# Mutating a helical minibinder against a Cryobacterium monooxygenase

The target, an antibiotic biosynthesis monooxygenase from Cryobacterium (possibly one domain of it): MLEYTTFFWSVKVCQIDYAQPISRDLNLFGALVPITAFLDIHVKPESLAEAPDVIHDTLLATRAFDGCLGVDVLVDTEDPTHFVLVEKWISLDHDTAYRTYRAGPGKSSLGTILSGTPVLTKFEIATDI

The starting binder, a 74-residue miniprotein: QQLSLEELERIRSLFEIRINNLRRTLAELERRYAKNPGGSVSQAQIDYVRAQLEKAQAMYELATAEMERARAQQ

This is the structural model for those sequences.
Amino acid sequence: MLEYTTFFWSVKVCQIDYAQPISRDLNLFGALVPITAFLDIHVKPESLAEAPDVIHDTLLATRAFDGCLGVDVLVDTEDPTHFVLVEKWISLDHDTAYRTYRAGPGKSSLGTILSGTPVLTKFEIATDI
Amino acid sequence: QQLSLEELERIRSLFEIRINNLRRTLAELERRYAKNPGGSVSQAQIDYVRAQLEKAQAMYELATAEMERARAQQ
Repeated sequence: MLEYTTFFWSVKVCQIDYAQPISRDLNLFGALVPITAFLDIHVKPESLAEAPDVIHDTLLATRAFDGCLGVDVLVDTEDPTHFVLVEKWISLDHDTAYRTYRAGPGKSSLGTILSGTPVLTKFEIATDI
Repeated sequence: QQLSLEELERIRSLFEIRINNLRRTLAELERRYAKNPGGSVSQAQIDYVRAQLEKAQAMYELATAEMERARAQQ
């Protein structure tokens, strides 16, 4: 069952749990492994003019989503239709919750401007190199 | 379980990054809302991001306080 509902923007569902011990919240984060996700996309040539706004609007929700540490938008220096979204998440669970949201209630208009299927790859930071 | 100073520092760093991300996101939402209050950005979206920012700030401060407590007991 998804923890993030269709209405996560609603003030009514702002889930600040004042009854939960704050030290328990810290413990939940102590063992988490941050995830870097790369979303490789190609925009239809006819949609290039609107792509910055469509991507920006999509990423407002992404950047606000629980566990998002940020998103960088990369543009291929040799192909202006090619973008890579570099997303950083506190954990794989946060990334999974976000993907579930986008597959269901959070479906965005990003898909309408793409010329093909996005490619998603996920990585951990190699701290011992 | 009791978190080490190293673990507390990692947690604080994660929430520092999230705070910075949320502040930038909030500023952009507020700019769009002010430019076009009837547009694609709603007051509900702004309120949600503010609540997320407040939560992240509280977690950052808790981690900071727990680090100070652990150091004082050394």

The binder lays two helices across the target. Helix 1 runs from a hydrophobic patch around target L26, F29 and P34, past the backbone of target R63 to G70, to a helix bearing target H56, D57 and L60. Helix 2 reaches from target W9 and A64 back to target I22, D25 and L26.

All structures and binding changes here come from computational prediction, with no laboratory measurement. Each trial mutates the working design, the best sequence so far, and only an improvement is carried forward.

## Trial 1: L8->F/A44->S

Both binder residues are peripheral: L8 in helix 1 grazes target L26, and A44 in helix 2 grazes target W9. The pair is predicted to be neutral, so the starting binder remains the working design. F8 rests against L26, while S44 stays marginal. Extra hydrophobic surface at this edge apparently adds little.

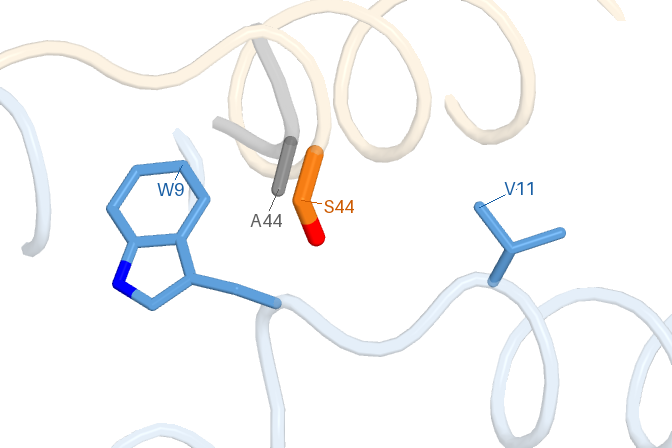
A44->S beside target W9 and V11, with the old side chain in gray, the new one in orange and target residues in blue. Each close-up shows one of several predicted models, with close polar atoms joined by dashes; the discussion ignores those that don't recur across predictions.

## Trial 2: R18->N

Binder R18, midway along helix 1, hydrogen-bonds to the backbone of target F65 and C68. The mutation is favored by the calculation and enters the working design.

N18 keeps the C68 bond and packs on target L69. Elsewhere, binder T25 and V49 meet target A64 and binder Q52 meets target D66, while binder Y48 leaves target W9. A short, neutral amide probably satisfies the backbone while letting the helices settle closer than a long arginine allows.

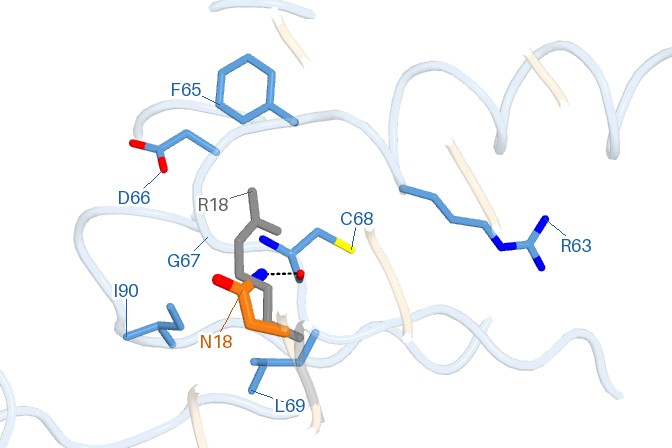
R18->N with target R63, F65 to L69, and I90.

## Trial 3: L14->I/N18->D

Binder L14 packs on target L69, as does N18, which also bonds to the target C68 backbone. Predicted binding is far weaker, and the model cannot place the binder reliably.

Aspartate cannot donate a hydrogen bond as asparagine does, and it would bring a charge against the backbone. Isoleucine branches nearer the helix and may fit poorly. Either could be responsible.

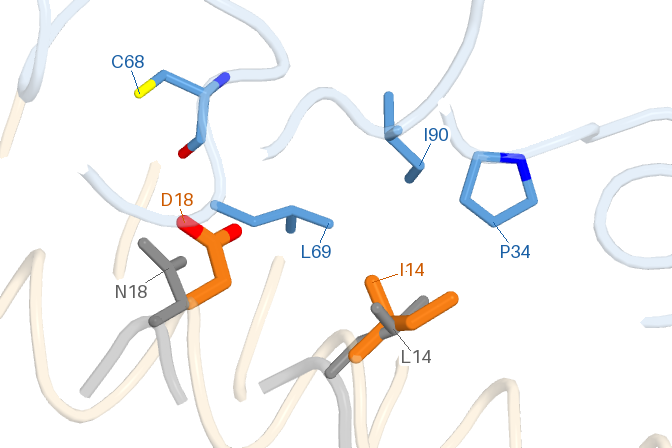
L14->I/N18->D near target P34, C68, L69 and I90.

## Trial 4: R32->K/A63->V

Binder R32, late in helix 1, hydrogen-bonds to target H56, forms a salt bridge with target D57 and lies against target L60. Binder A63 in helix 2 only brushes target L26. The calculation disfavors the pair.

K32 keeps the salt bridge and packing, and binder E28 takes over the H56 bond. V63 packs on L26, but binder V49, Q52 and M59 lose contacts. Valine's bulk may displace helix 2, though this trial cannot separate the mutations.

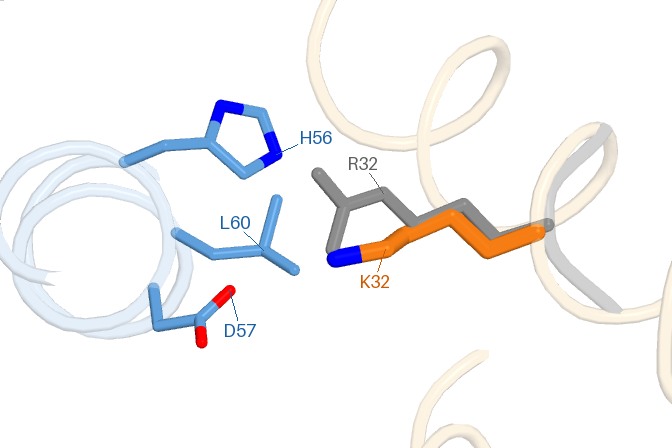
R32->K with target H56, D57 and L60, the old binder superposed on the new pose.

## Trial 5: F15->Y

Binder F15 in helix 1 sits against target F29. Adding a hydroxyl leaves predicted binding about the same, and phenylalanine stays. The pose shifts, with Y15 meeting target L32 and I90 while binder L3 and I11 leave target L26. The gains and losses seem to cancel.

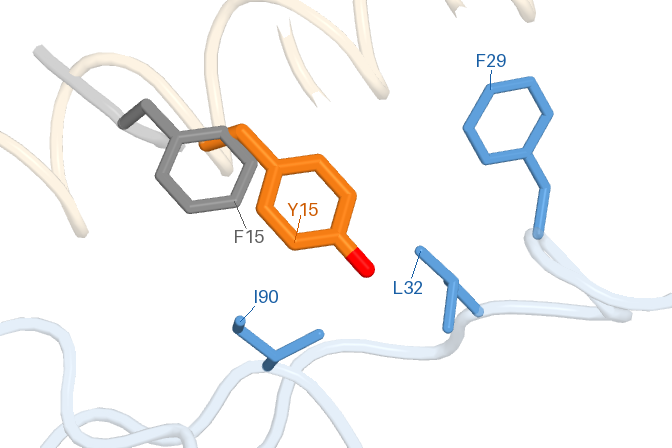
F15->Y among target F29, L32 and I90.

## Trial 6: Y48->N/E66->Y

In helix 2, binder Y48 hydrogen-bonds to the backbone of target D66, and binder E66 packs on target L26. Predicted binding is stronger, and both mutations join N18 in the working design.

The pose shifts. N48 hardly reaches target A64, while binder Q52 gains a hydrogen bond to that residue's backbone. Y66 lies across target I22, D25, L26 and F29, bonding to D25 and the I22 backbone. An aromatic ring plausibly suits this largely hydrophobic patch, but removing the bulky Y48 could equally help the binder settle.

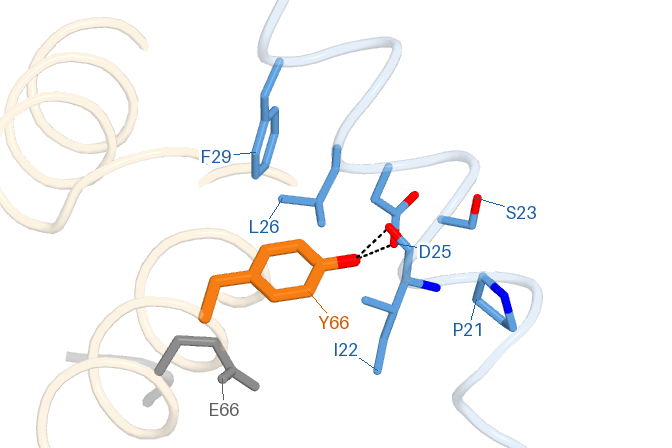
E66->Y with target P21, I22, S23, D25, L26 and F29.

## Trial 7: Q52->N/Y66->E

Binder Q52 bonds to the target A64 backbone and packs on target D66, while binder Y66 covers the patch around target D25. The calculation is indifferent to this pair, and the working design stands.

N52 preserves the glutamine's contacts, whereas E66 touches only target L26. Unless N52 compensates, tyrosine contributes less than its contacts suggest, which raises the possibility that Y48->N mattered in trial 6.

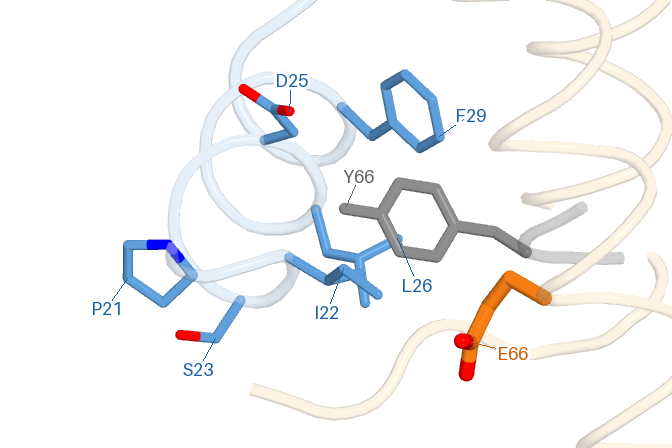
Y66->E with target P21, I22, S23, D25, L26 and F29.

## Trial 8: R32->L/V49->Y

Binder R32 engages target H56, D57 and L60, and binder V49 in helix 2 rests on target A64. The combination is predicted to be severely deleterious, with no dependable binding pose.

Leucine can form neither the salt bridge nor the hydrogen bond, and tyrosine may be too large for the space beside A64. Their separate effects are unknown.

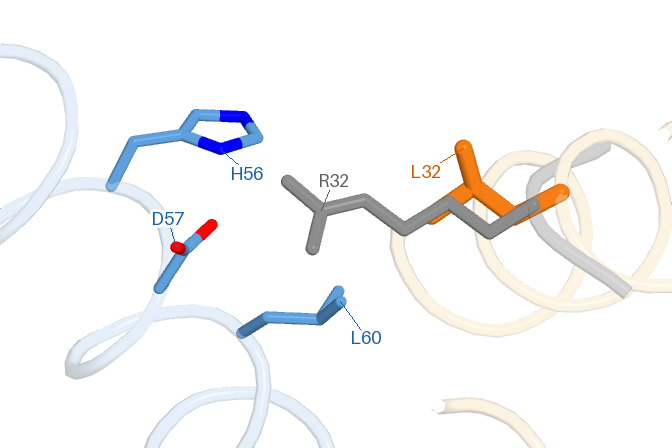
R32->L near target H56, D57 and L60, the variant superposed on the earlier design's pose.

## Trial 9: T25->I/Y66->E

Binder T25 in helix 1 packs on target R63 and A64, and binder Y66 spans target I22, D25, L26 and F29. Predicted binding is weaker.

I25 additionally reaches target L60, and E66 keeps only L26. The pose shifts: binder R10 bonds to the backbone of target G30 and L32, but binder L3, L14 and F15 lose hydrophobic contacts. Since Y66->E was tolerated in trial 7, the larger residue at 25 is the likelier cause.

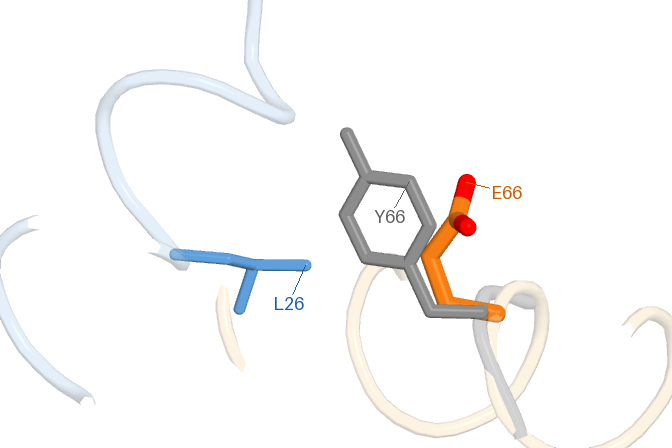
Y66->E beside target L26, the old binder superposed on the new pose.

## Trial 10: R32->K

Binder R32, which contacts target H56, D57 and L60, now changes alone. The mutation is predicted to be neutral, and arginine is retained.

K32 maintains the D57 salt bridge and L60 packing, and binder E28 again supplies the H56 bond. A long cationic side chain appears sufficient. This points to A63->V as the liability in trial 4, although the working design has since changed.

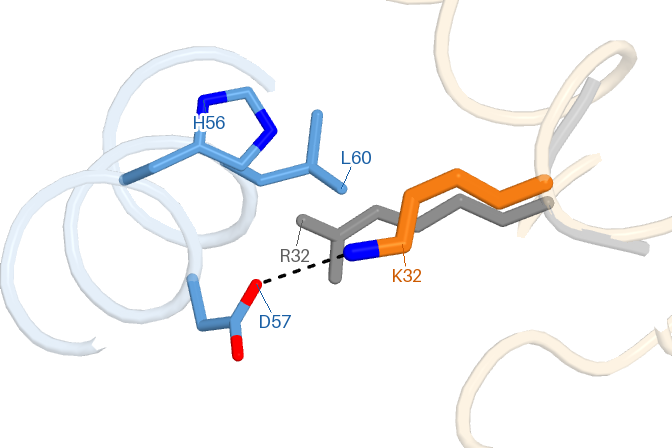
R32->K with target H56, D57 and L60.

## Trial 11: Q52->N/E68->D

Binder Q52 contacts the target A64 backbone and target D66, while binder E68 in helix 2 has no persistent partner. Shortening both leaves predicted binding essentially unchanged. N52 reproduces the glutamine's interactions and D68 stays off the interface, so either amide seems to serve at 52.

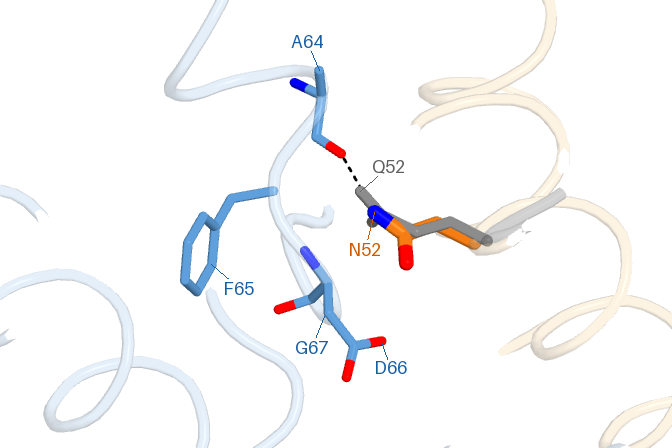
Q52->N beside target A64, F65, D66 and G67.

## Trial 12: I17->R

Binder I17 in helix 1 leans on target L69. The calculation neither favors nor disfavors arginine. R17 only skims L69, suggesting that this contact is dispensable and that a charge here can face solvent.

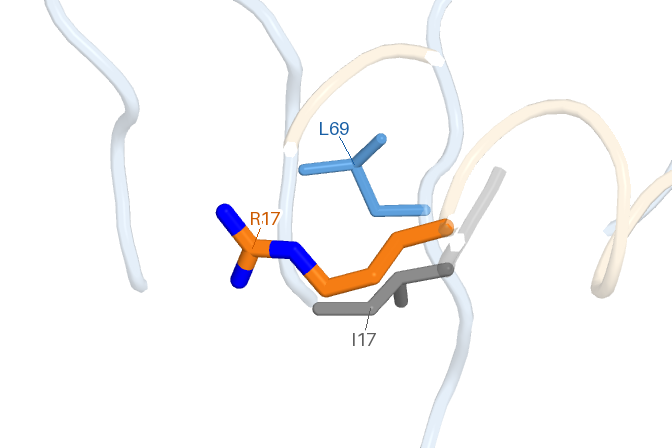
I17->R beside target L69.

## Trial 13: E28->K/R32->H

Binder E28 packs on target H56 and L60, one turn from R32 and its salt bridge to target D57. These mutations are disfavored by the calculation.

K28 retains only L60, and H32 just brushes H56. Histidine is short and mostly uncharged, and K28 does not take over the salt bridge. Losing that bridge is a plausible cause, though the charge reversal at 28 may contribute.

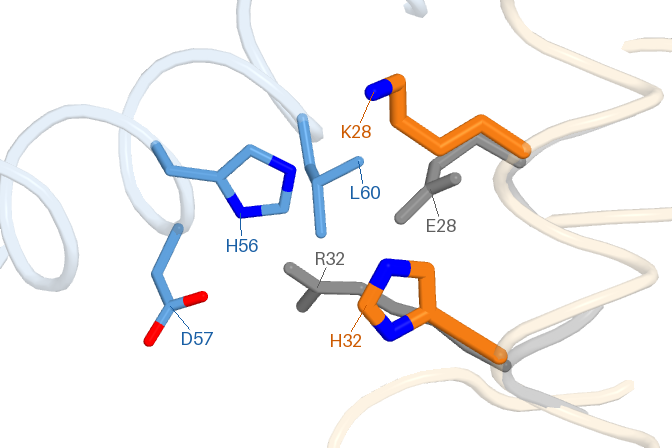
E28->K/R32->H with target H56, D57 and L60.

## Trial 14: T25->M

Binder T25 sits against target R63 and A64. Methionine here is predicted to be deleterious.

M25 extends to target L60, but binder N18 loses its bond to the target C68 backbone, N21 leaves target G70 and E28 leaves L60. Together with trial 9, this suggests that a larger side chain pries helix 1 away from its neighboring contacts.

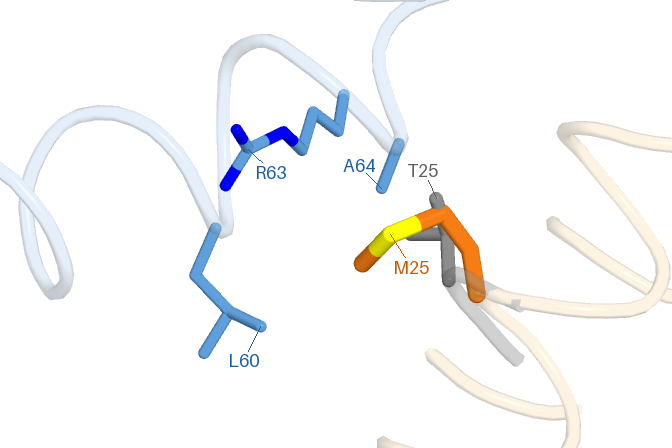
T25->M against target L60, R63 and A64.

## Trial 15: Y66->F

Binder Y66 combines ring packing with hydrogen bonds to target D25 and the target I22 backbone. Predicted binding holds steady without the hydroxyl, and tyrosine stays. F66 covers the same target residues, I22, D25, L26 and F29, so the lost bonds appear to contribute little.

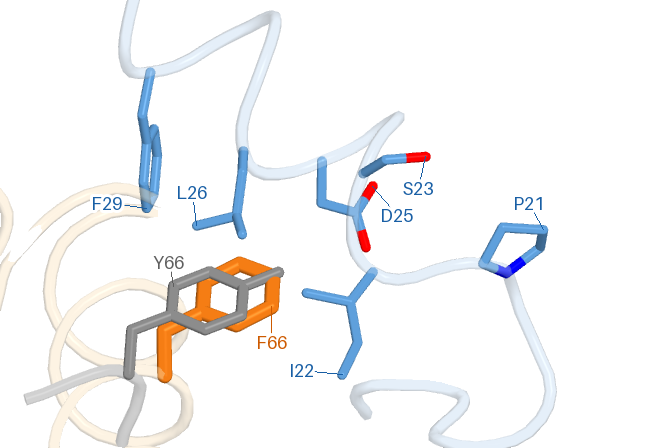
Y66->F with target P21, I22, S23, D25, L26 and F29.

## Trial 16: R10->N/K55->Q

Binder R10 in helix 1 grazes target T127, and binder K55 in helix 2 grazes target D66. The predicted effect is neutral.

N10 has no lasting contact. Q55 packs on target W9, S10 and V13 and hydrogen-bonds to S10. Binder F15 and M59 also meet W9, while F15 leaves target F29. The contacts do not explain why this additional surface brings no benefit.

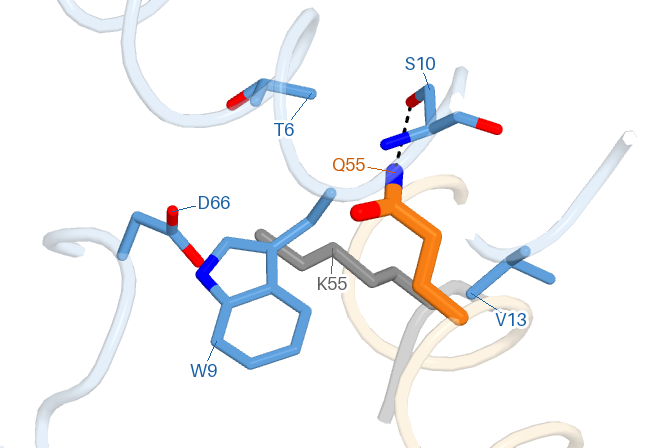
K55->Q with target T6, W9, S10, V13 and D66.

## Trial 17: L14->F/A63->L

Binder L14 nestles among target L32, P34 and L69, and binder A63 rests against target F29. The calculation strongly disfavors the pair and finds no trustworthy pose.

Both mutations enlarge residues already in contact, so crowding is a reasonable inference. It agrees with trials 3 and 4, but neither position has been changed alone.

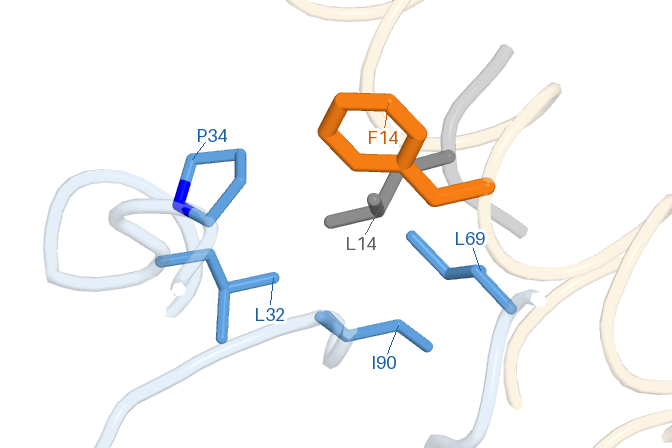
L14->F near target L32, P34, L69 and I90.

## The resulting design

The best design is that of trial 6, carrying R18->N/Y48->N/E66->Y: QQLSLEELERIRSLFEININNLRRTLAELERRYAKNPGGSVSQAQIDNVRAQLEKAQAMYELATAYMERARAQQ

Its modelled interface is confident, and its predicted binding is far stronger than that of the starting binder.

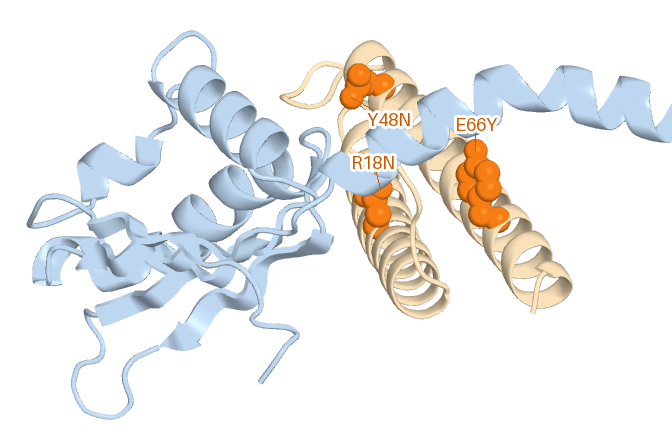
The final complex, with the target in pale blue, the binder in pale orange and the side chains that differ from the start as orange spheres.

## What this target wants from a binder

The predictions favor short, neutral hydrogen-bonding side chains along the exposed target backbone. Binder N18 bonds to target C68, and the unmutated N21 to target R63 and C68. Either glutamine or asparagine at binder 52 reaches the target A64 backbone. At one end of the site, the calculation prefers a long cation, arginine or lysine, at binder 32 to pair with target D57.

At the other end, binder L3, I11, L14, F15, M59, L62 and A63 cover the hydrophobic surface around target L26, F29, L32 and P34. Tyrosine or phenylalanine fits at binder 66, though an aromatic is not shown to be necessary. Asparagine at 48 is favored in combination with Y66, and positions 8, 10, 17, 44, 55 and 68 tolerate the substitutions tried.

The predictions argue against added bulk in close quarters, most clearly at binder 25, where threonine is preferred. With less certainty, because these mutations came in pairs, they favor keeping L14, V49 and A63, avoiding an acid at 18, and preserving the positive charge at 32.